# Fitting a minibinder to the surface of MepS

The binder covered a patch of strands and loops, with a helix along one edge, where aromatic rings mingled with small polar residues and charged side chains. This surface belonged to the NlpC/P60 domain of MepS, the murein DD-endopeptidase/LD-carboxypeptidase of Escherichia coli O157:H7.

Target sequence: VDVKSRIMDQYADWKGVRYRLGGSTKKGIDCSGFVQRTFREQFGLELPRSTYEQQEMGKSVSRSNLRTGDLVLFRAGSTGRHVGIYIGNNQFVHASTSSGVIISSMNEPYWKKRYNEARRVL

Starting minibinder, 92 residues: MKRRKKLSKLLDNKKAFLKFLKKDLKDDKEFAAANGDNIYEMAKRLEKLGASDKDIDKLYSQYLKIAVQGPDAGNVFKDFTDEEILEIVRRQ

Modelled complex:
Amino acid sequence: VDVKSRIMDQYADWKGVRYRLGGSTKKGIDCSGFVQRTFREQFGLELPRSTYEQQEMGKSVSRSNLRTGDLVLFRAGSTGRHVGIYIGNNQFVHASTSSGVIISSMNEPYWKKRYNEARRVL
Amino acid sequence: MKRRKKLSKLLDNKKAFLKFLKKDLKDDKEFAAANGDNIYEMAKRLEKLGASDKDIDKLYSQYLKIAVQGPDAGNVFKDFTDEEILEIVRRQ
């Protein structure tokens, strides 16, 4: 079973689950919590809980070398980081504050402007 | 590497605090406008609960993390007491 299929299974199970600061469950989950649960449940890989710690995991990956399963990080201000999981075709799955767990596009101007870095943990 | 001024060091000067925040969030001005006073007031309340400078800087990092998602993202804090917020930030 390939990496994208496992991430898409997770998305199907979590689609639309609302955002909750510090959340880790179907009652509400935050961005790094969703990443942590996805990697634990689909890949048996325990990632740290915080976005700050997750951005230090694995190896750095350039935008042009992204592949499915890479963590993609977006920034605001000096220390703000939001994290999602790349699923190919410039798309990523993440827990958004407005829509819960959704798929968004890295080509959408809002996300493109805020793109920061990617990390490969697989 | 040069030492940067930290938001936690500005708690005694609301004007300077908000000026720092607006500059740090110059690419997210709507979030800064919608949330700046709330961030300051939350920081002051957590300070009274015993939050350290490190805790206040983590609080700010949490606000910045949700600022990525737009000006209304600050609403995620409304469902929590100040004590719950302090516990959340300390776990980071």

The binder laid its fourth helix across the target's Phe74 to His82 stretch, reaching Thr97 and Tyr110 as well. Its second helix met the target loop around Ser78, while its fifth and sixth lay against the loop from Tyr19 to Leu21.

All structures and binding outcomes here were computational predictions, and none was measured. Each design made one substitution in the best design so far.

## 1. Gln69Tyr

Gln69Tyr, at the end of the fourth helix, scored far below the starting design. Glutamine had fitted against the target's His82, Ser96 and Thr97, hydrogen bonding to His82 and the Thr97 backbone. With tyrosine, the binder could not be placed reliably, so crowding by the ring was only a possible explanation.

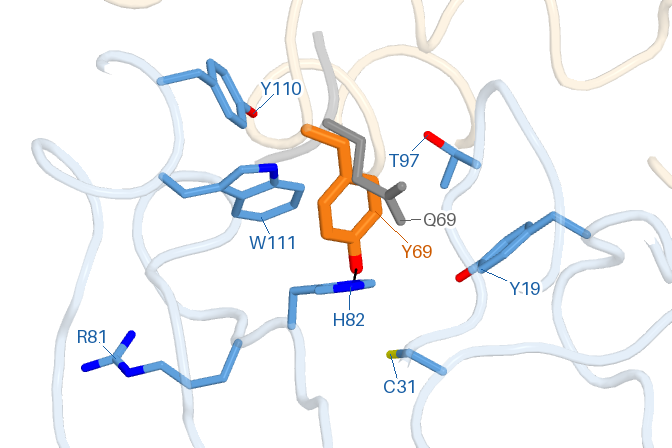
Gln69Tyr, with the old side chain in gray, the new in orange, and target residues including His82, Thr97 and Tyr110 in blue. The close-ups each come from a single predicted structure, whose polar contacts are dashed; the description keeps to bonds found in a majority of the models.

## 2. Lys65Ser

The modelled interaction got stronger with Lys65Ser, which was carried forward. From the fourth helix, lysine had formed a salt bridge with the target's Asp30 and leaned on Cys31 and Arg81. Serine instead hydrogen bonded to the target's Tyr52 and the Arg81 backbone. A short polar group apparently suited this spot well enough to outweigh the lost salt bridge.

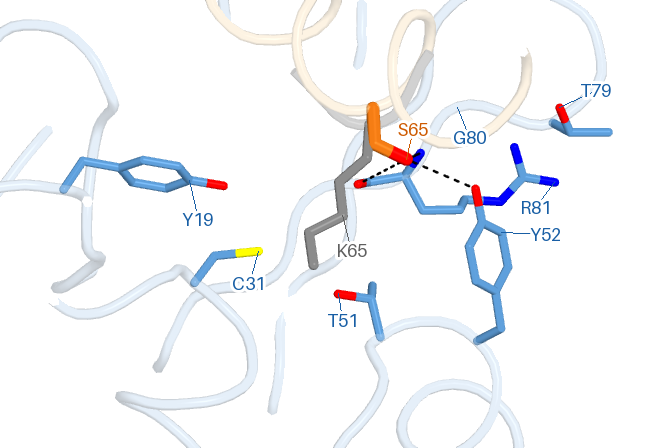
Lys65Ser beside the target's Cys31, Tyr52 and Arg81.

## 3. Asp57Phe

Asp57Phe scored above the best design so far and was kept alongside Ser65. Aspartate, earlier in the same helix, had found no consistent partner, whereas phenylalanine rested against the target's Thr79. Threonine offers a methyl group as well as a hydroxyl, so the ring plausibly added nonpolar packing.

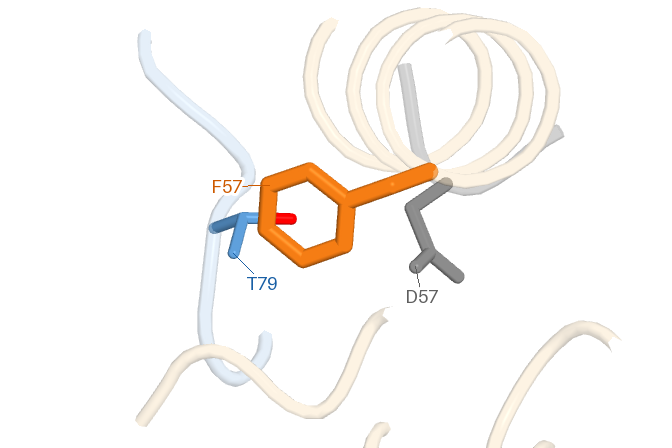
Asp57Phe next to the target's Thr79.

## 4. Leu64Thr

Leu64Thr, also in the fourth helix, left the score about level and was not retained. Leucine had touched the target's Gly77; threonine hydrogen bonded to Thr79 and the Gly80 backbone. Meanwhile, the binder's Ser61 lost its own bond to Thr79, so gains and losses may have cancelled.

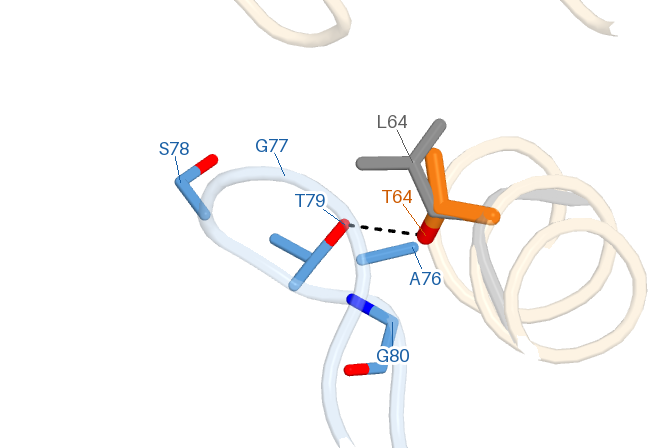
Leu64Thr along the target's Gly77, Thr79 and Gly80.

## 5. Asp27Pro

Asp27Pro, in the loop after the second helix, was inferior by the score. Aspartate had only grazed the target's Lys113 and Arg114, and proline just brushed Arg114. Such faint contacts explained little, though proline may have restricted the shape of the binder's loop.

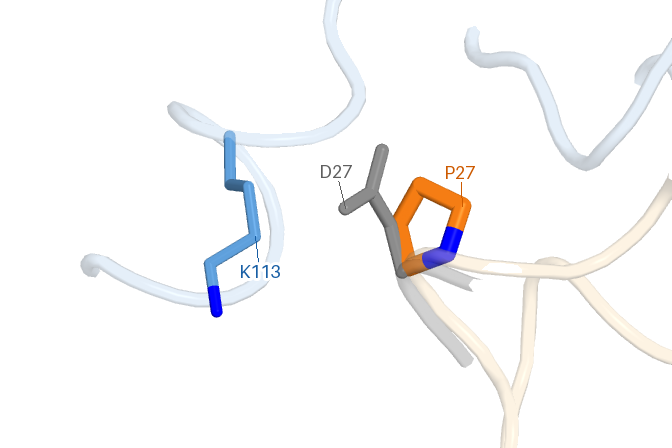
Asp27Pro near the target's Lys113.

## 6. Gln92Ile

At the binder's C-terminus, Gln92Ile made no appreciable difference to the score, and glutamine stayed. It had hardly reached the target's Ser50, while isoleucine settled against Gly22 and Arg49. However, the binder's Arg91 now lay near the target's Arg49, and repulsion between them may have offset the added packing.

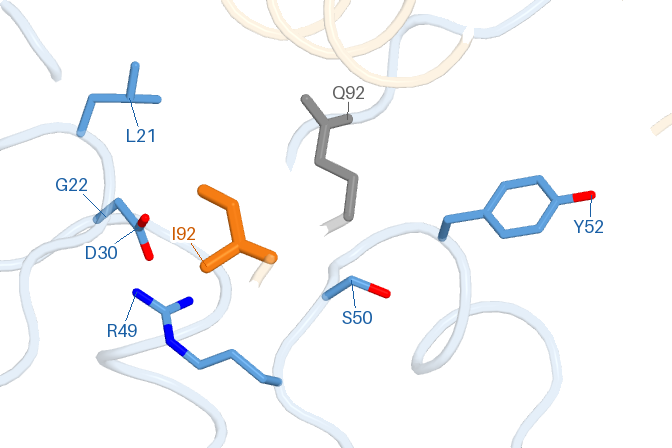
Gln92Ile with the target's Gly22, Arg49 and Ser50.

## 7. Asp27Gln

Asp27Gln scored on a par with the best design so far and was set aside. Like aspartate, glutamine skimmed the target's Lys113 and Arg114, and it also brushed Arg75. The negative charge therefore seemed dispensable, suggesting that proline's earlier cost came from its effect on the loop backbone.

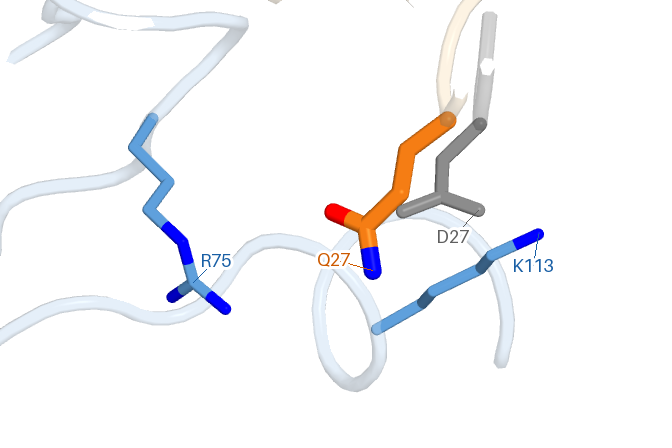
Asp27Gln near the target's Arg75 and Lys113.

## 8. Ser65Asp

With Ser65Asp, the modelled interaction was essentially unchanged, so serine remained. In the best design so far, serine touched the target's Gly80 and bonded to the Arg81 backbone. Aspartate kept that bond and engaged the target's Tyr52 through packing and a hydrogen bond. Either short polar residue seemed to serve.

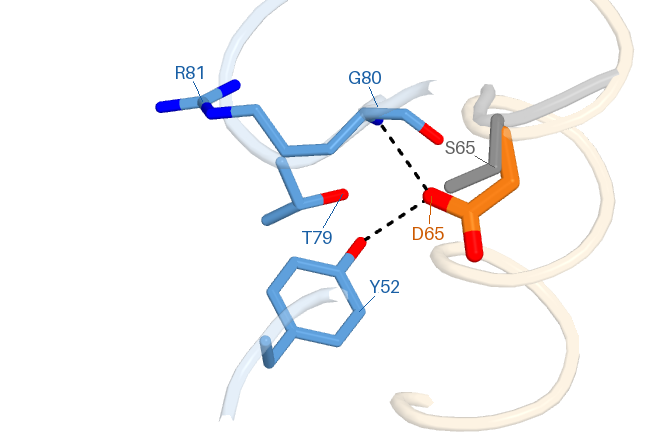
Ser65Asp among the target's Tyr52, Gly80 and Arg81.

## 9. Gly70Met

Gly70Met, in the loop just beyond the fourth helix, made the modelled interaction much weaker. Methionine preserved glycine's backbone hydrogen bond to the target's Tyr110 and added contact with Thr97 and Ser98, so these contacts did not explain the drop. Perhaps the turn needed a backbone shape that glycine adopts more easily.

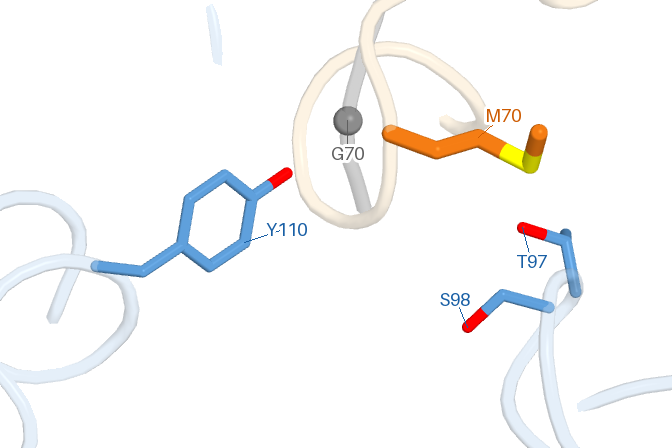
Gly70Met beside the target's Thr97, Ser98 and Tyr110.

## 10. Gln69Trp

Gln69Trp was far inferior by the score. Tryptophan gave up glutamine's hold on the target's His82 and lay against Thr97, Ser98, Tyr110 and Trp111. Along the binder helix, Ser61, Leu64 and Val68 lost contacts with the target's Thr79, Gly77 and Phe74, respectively. The bulky ring probably found room at its neighbours' expense.

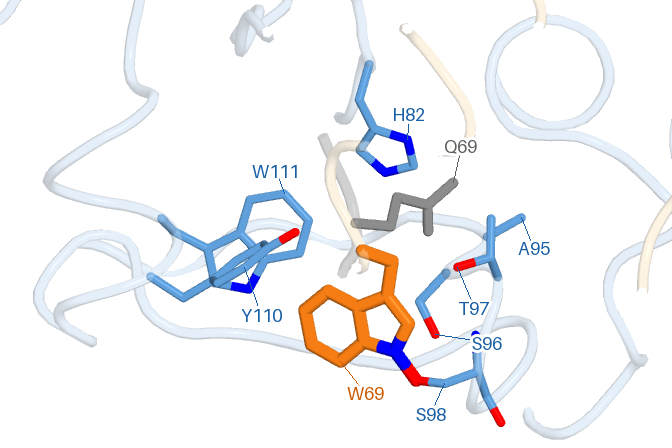
Gln69Trp amid the target's His82, Thr97, Ser98, Tyr110 and Trp111.

## 11. Tyr60His

The score held roughly steady with Tyr60His, which was not carried forward. This fourth-helix tyrosine had lightly touched the target's Ser78 and Thr79, and histidine made no lasting contact. Although the binder's Asp24 and Phe57 lost some packing too, position 60 appeared peripheral.

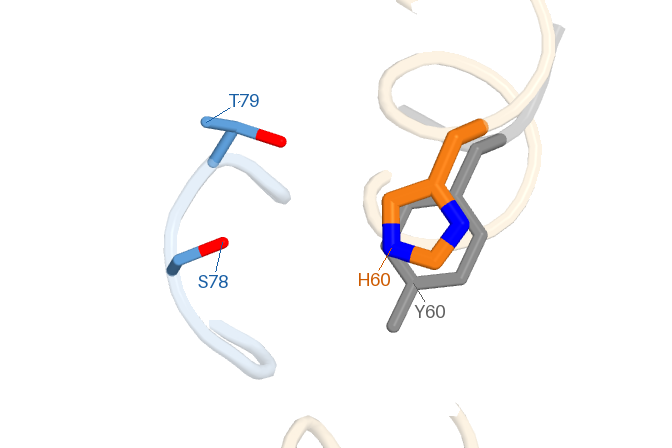
Tyr60His near the target's Ser78 and Thr79.

## 12. Gln69His

Gln69His roughly matched the best design so far, leaving glutamine in place. Histidine reproduced the packing against the target's His82, Ser96 and Thr97, along with the hydrogen bonds to His82 and the Thr97 backbone. A small ring evidently could fit, which pointed to size as the trouble with tyrosine and tryptophan.

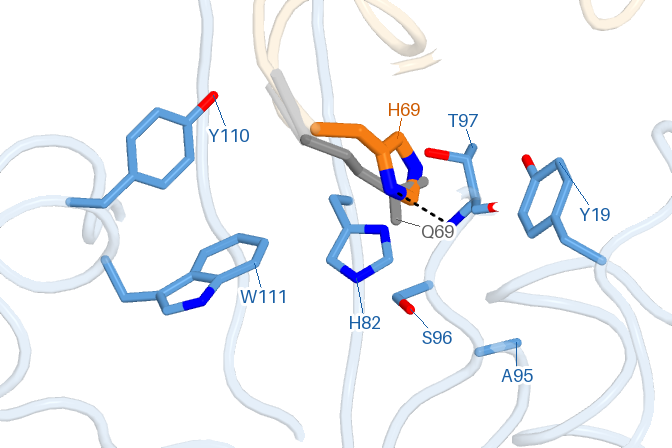
Gln69His with the target's His82, Ser96 and Thr97.

## 13. Val68Ser

Val68Ser, near the end of the fourth helix, scored far below the best design so far. Valine had nestled against the target's strands, at Phe74 to Ala76 and Gly80 to His82. Serine kept the backbone bond to the target's Tyr110 but lost that strand packing, and the binder's Gln69 lost contact with His82. A small hydroxyl-bearing residue was probably a poor replacement for a branched nonpolar anchor.

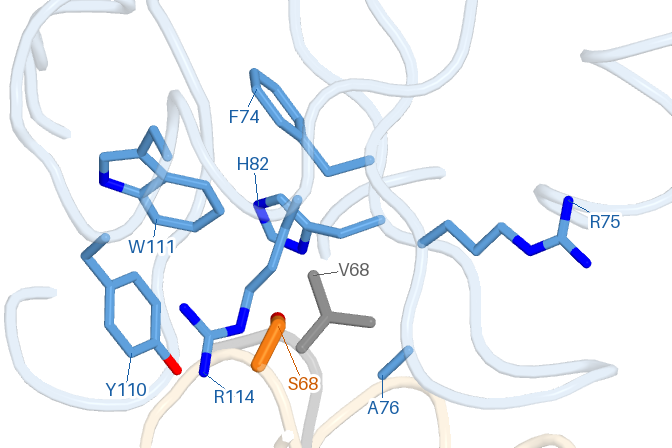
Val68Ser among the target's Phe74, Ala76, His82 and Tyr110.

## 14. Ser61Asp

Ser61Asp weakened the modelled interaction. From the fourth helix, aspartate bonded to the target's Thr79 as serine had, and also to the Gly80 backbone. Yet the binder's Val68 lost contact with the target's Ala76 and Arg81, and binder Asp24 with Gly77. The extra bond may have come at the price of a poorer overall fit.

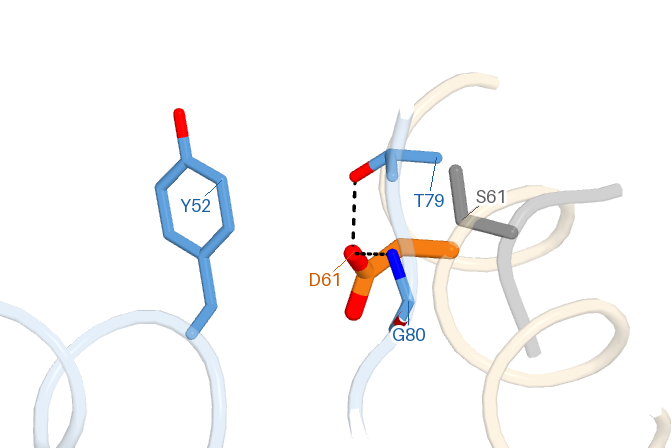
Ser61Asp beside the target's Tyr52, Thr79 and Gly80.

## 15. Gln69Leu

Gln69Leu scored slightly above the best design so far and was kept, joining Phe57 and Ser65. Leucine gave up glutamine's hydrogen bonds but still lay against the target's His82, Ser96 and Thr97, and now reached Tyr19. The binder's Val68 also exchanged contact with the target's Arg81 for Trp111. Among these aromatic residues, nonpolar packing seemed to make up for the missing bonds.

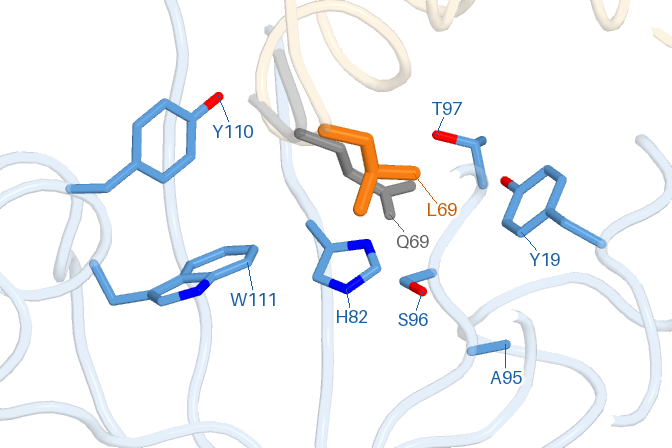
Gln69Leu amid the target's Tyr19, His82, Ser96 and Thr97.

## 16. Leu64Tyr

By the score, Leu64Tyr was far inferior to the new best design. Leucine had rested on the target's Gly77, but tyrosine yielded no trustworthy arrangement of the complex. Its ring may have been too large beside that loop, although there were no dependable contacts to confirm this.

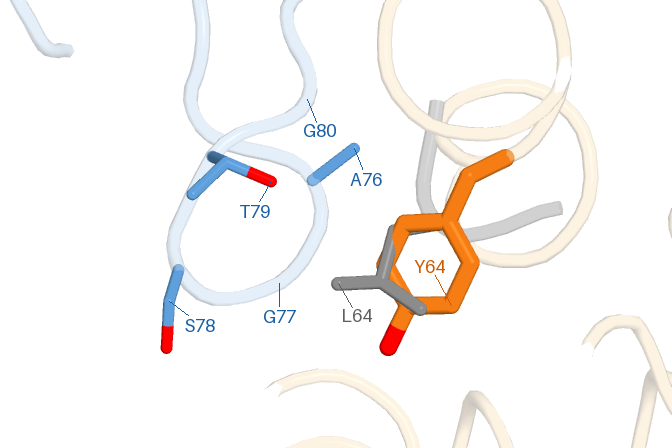
Leu64Tyr along the target's Ala76 to Gly80 stretch.

## 17. Ser65Tyr

The modelled interaction became much weaker with Ser65Tyr. Tyrosine reached the target's Cys31, Thr51 and Arg81 and bonded to Thr51, but serine's bond to the Arg81 backbone disappeared. The binder's Ile66 also parted from the target's Tyr19, and binder Asp27 from Lys113 and Arg114. Taken with lysine, serine and aspartate, this suggested that position 65 favored short side chains.

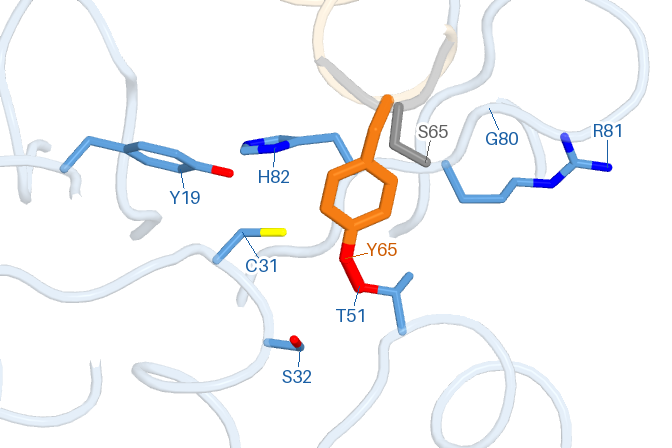
Ser65Tyr among the target's Cys31, Thr51 and Arg81.

## 18. Val68Ala

Val68Ala fell far below the best design so far in score. Alanine touched the target's Arg75 and Arg81, losing valine's contacts with Phe74, Ala76, His82 and Trp111 and its backbone bond to Tyr110. Since alanine and serine both fared badly, this position seemed to need enough bulk to fill the space, with nonpolar character alone falling short.

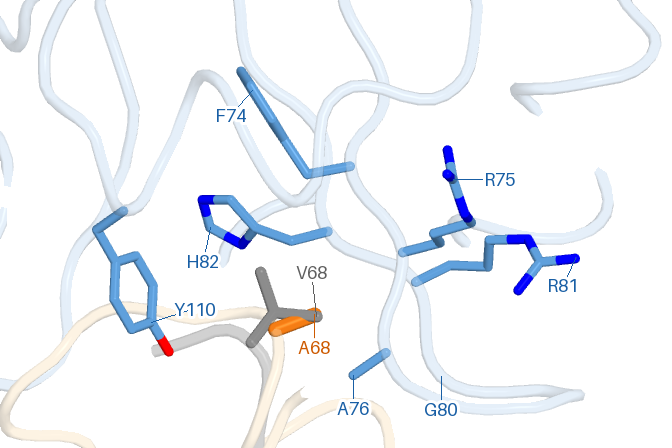
Val68Ala with the target's Phe74, Arg75, Arg81 and His82.

## 19. Leu64Ser

Leu64Ser scored much lower than the best design so far. Leucine had contacted the target's Gly77, whereas serine left the binder's placement too uncertain to interpret. Threonine had been tolerated, albeit before Gln69Leu, so its additional methyl group may have supplied packing that serine lacked.

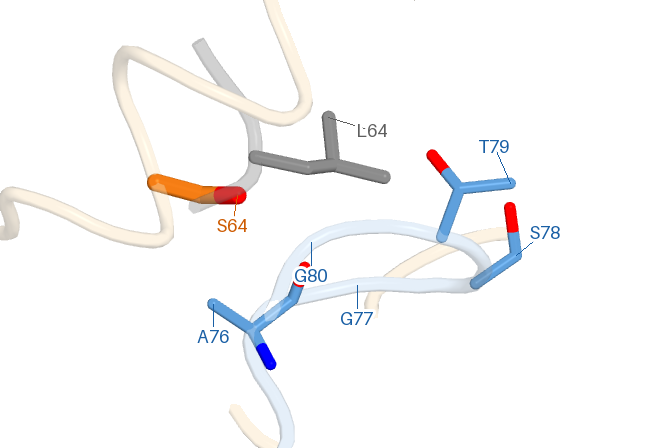
Leu64Ser beside the target's Gly77, Thr79 and Gly80.

## What the predictions favored

The best design overall was design 15, carrying Asp57Phe/Lys65Ser/Gln69Leu. It scored far above the start, and its interface was predicted with confidence.

Final sequence: MKRRKKLSKLLDNKKAFLKFLKKDLKDDKEFAAANGDNIYEMAKRLEKLGASDKDIFKLYSQYLSIAVLGPDAGNVFKDFTDEEILEIVRRQ

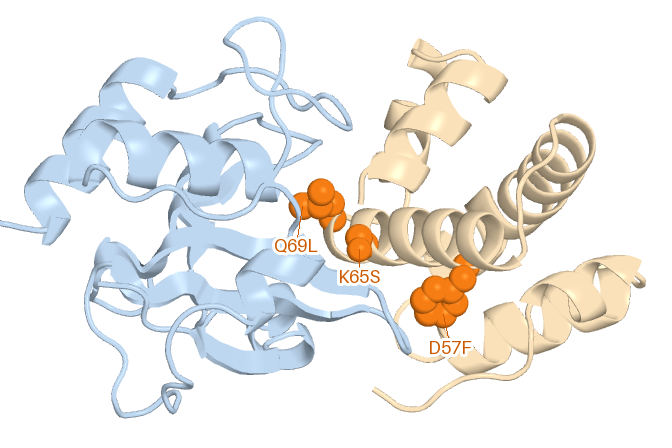
The whole final complex, with the target in pale blue, the binder in pale orange and the Asp57Phe/Lys65Ser/Gln69Leu side chains as orange spheres.

For this target, the predictions favored an interface carried by the binder's fourth helix. At its heart was Val68, a branched nonpolar side chain against the target's Phe74, Ala76 and His82. Binder position 69 suited a medium-sized residue, with leucine slightly ahead of glutamine, and histidine level with glutamine. Position 65 preferred a short polar residue, serine or aspartate, able to bond to the target's Arg81 backbone.

Along the target's Gly77 to Thr79 loop, the favored binder residues were phenylalanine at 57, serine at 61 and leucine at 64, where threonine was also tolerated. Glycine was preferred at 70, while the substitutions tried at 27, 60 and 92 offered no gain.

The predictions argued against large aromatic rings at binder positions 64, 65 and 69, against shrinking 68 to alanine or serine, and against serine at 64, aspartate at 61, methionine at 70 and proline at 27. Added contacts did not reliably help, and side chains sized to their part of the surface generally scored best.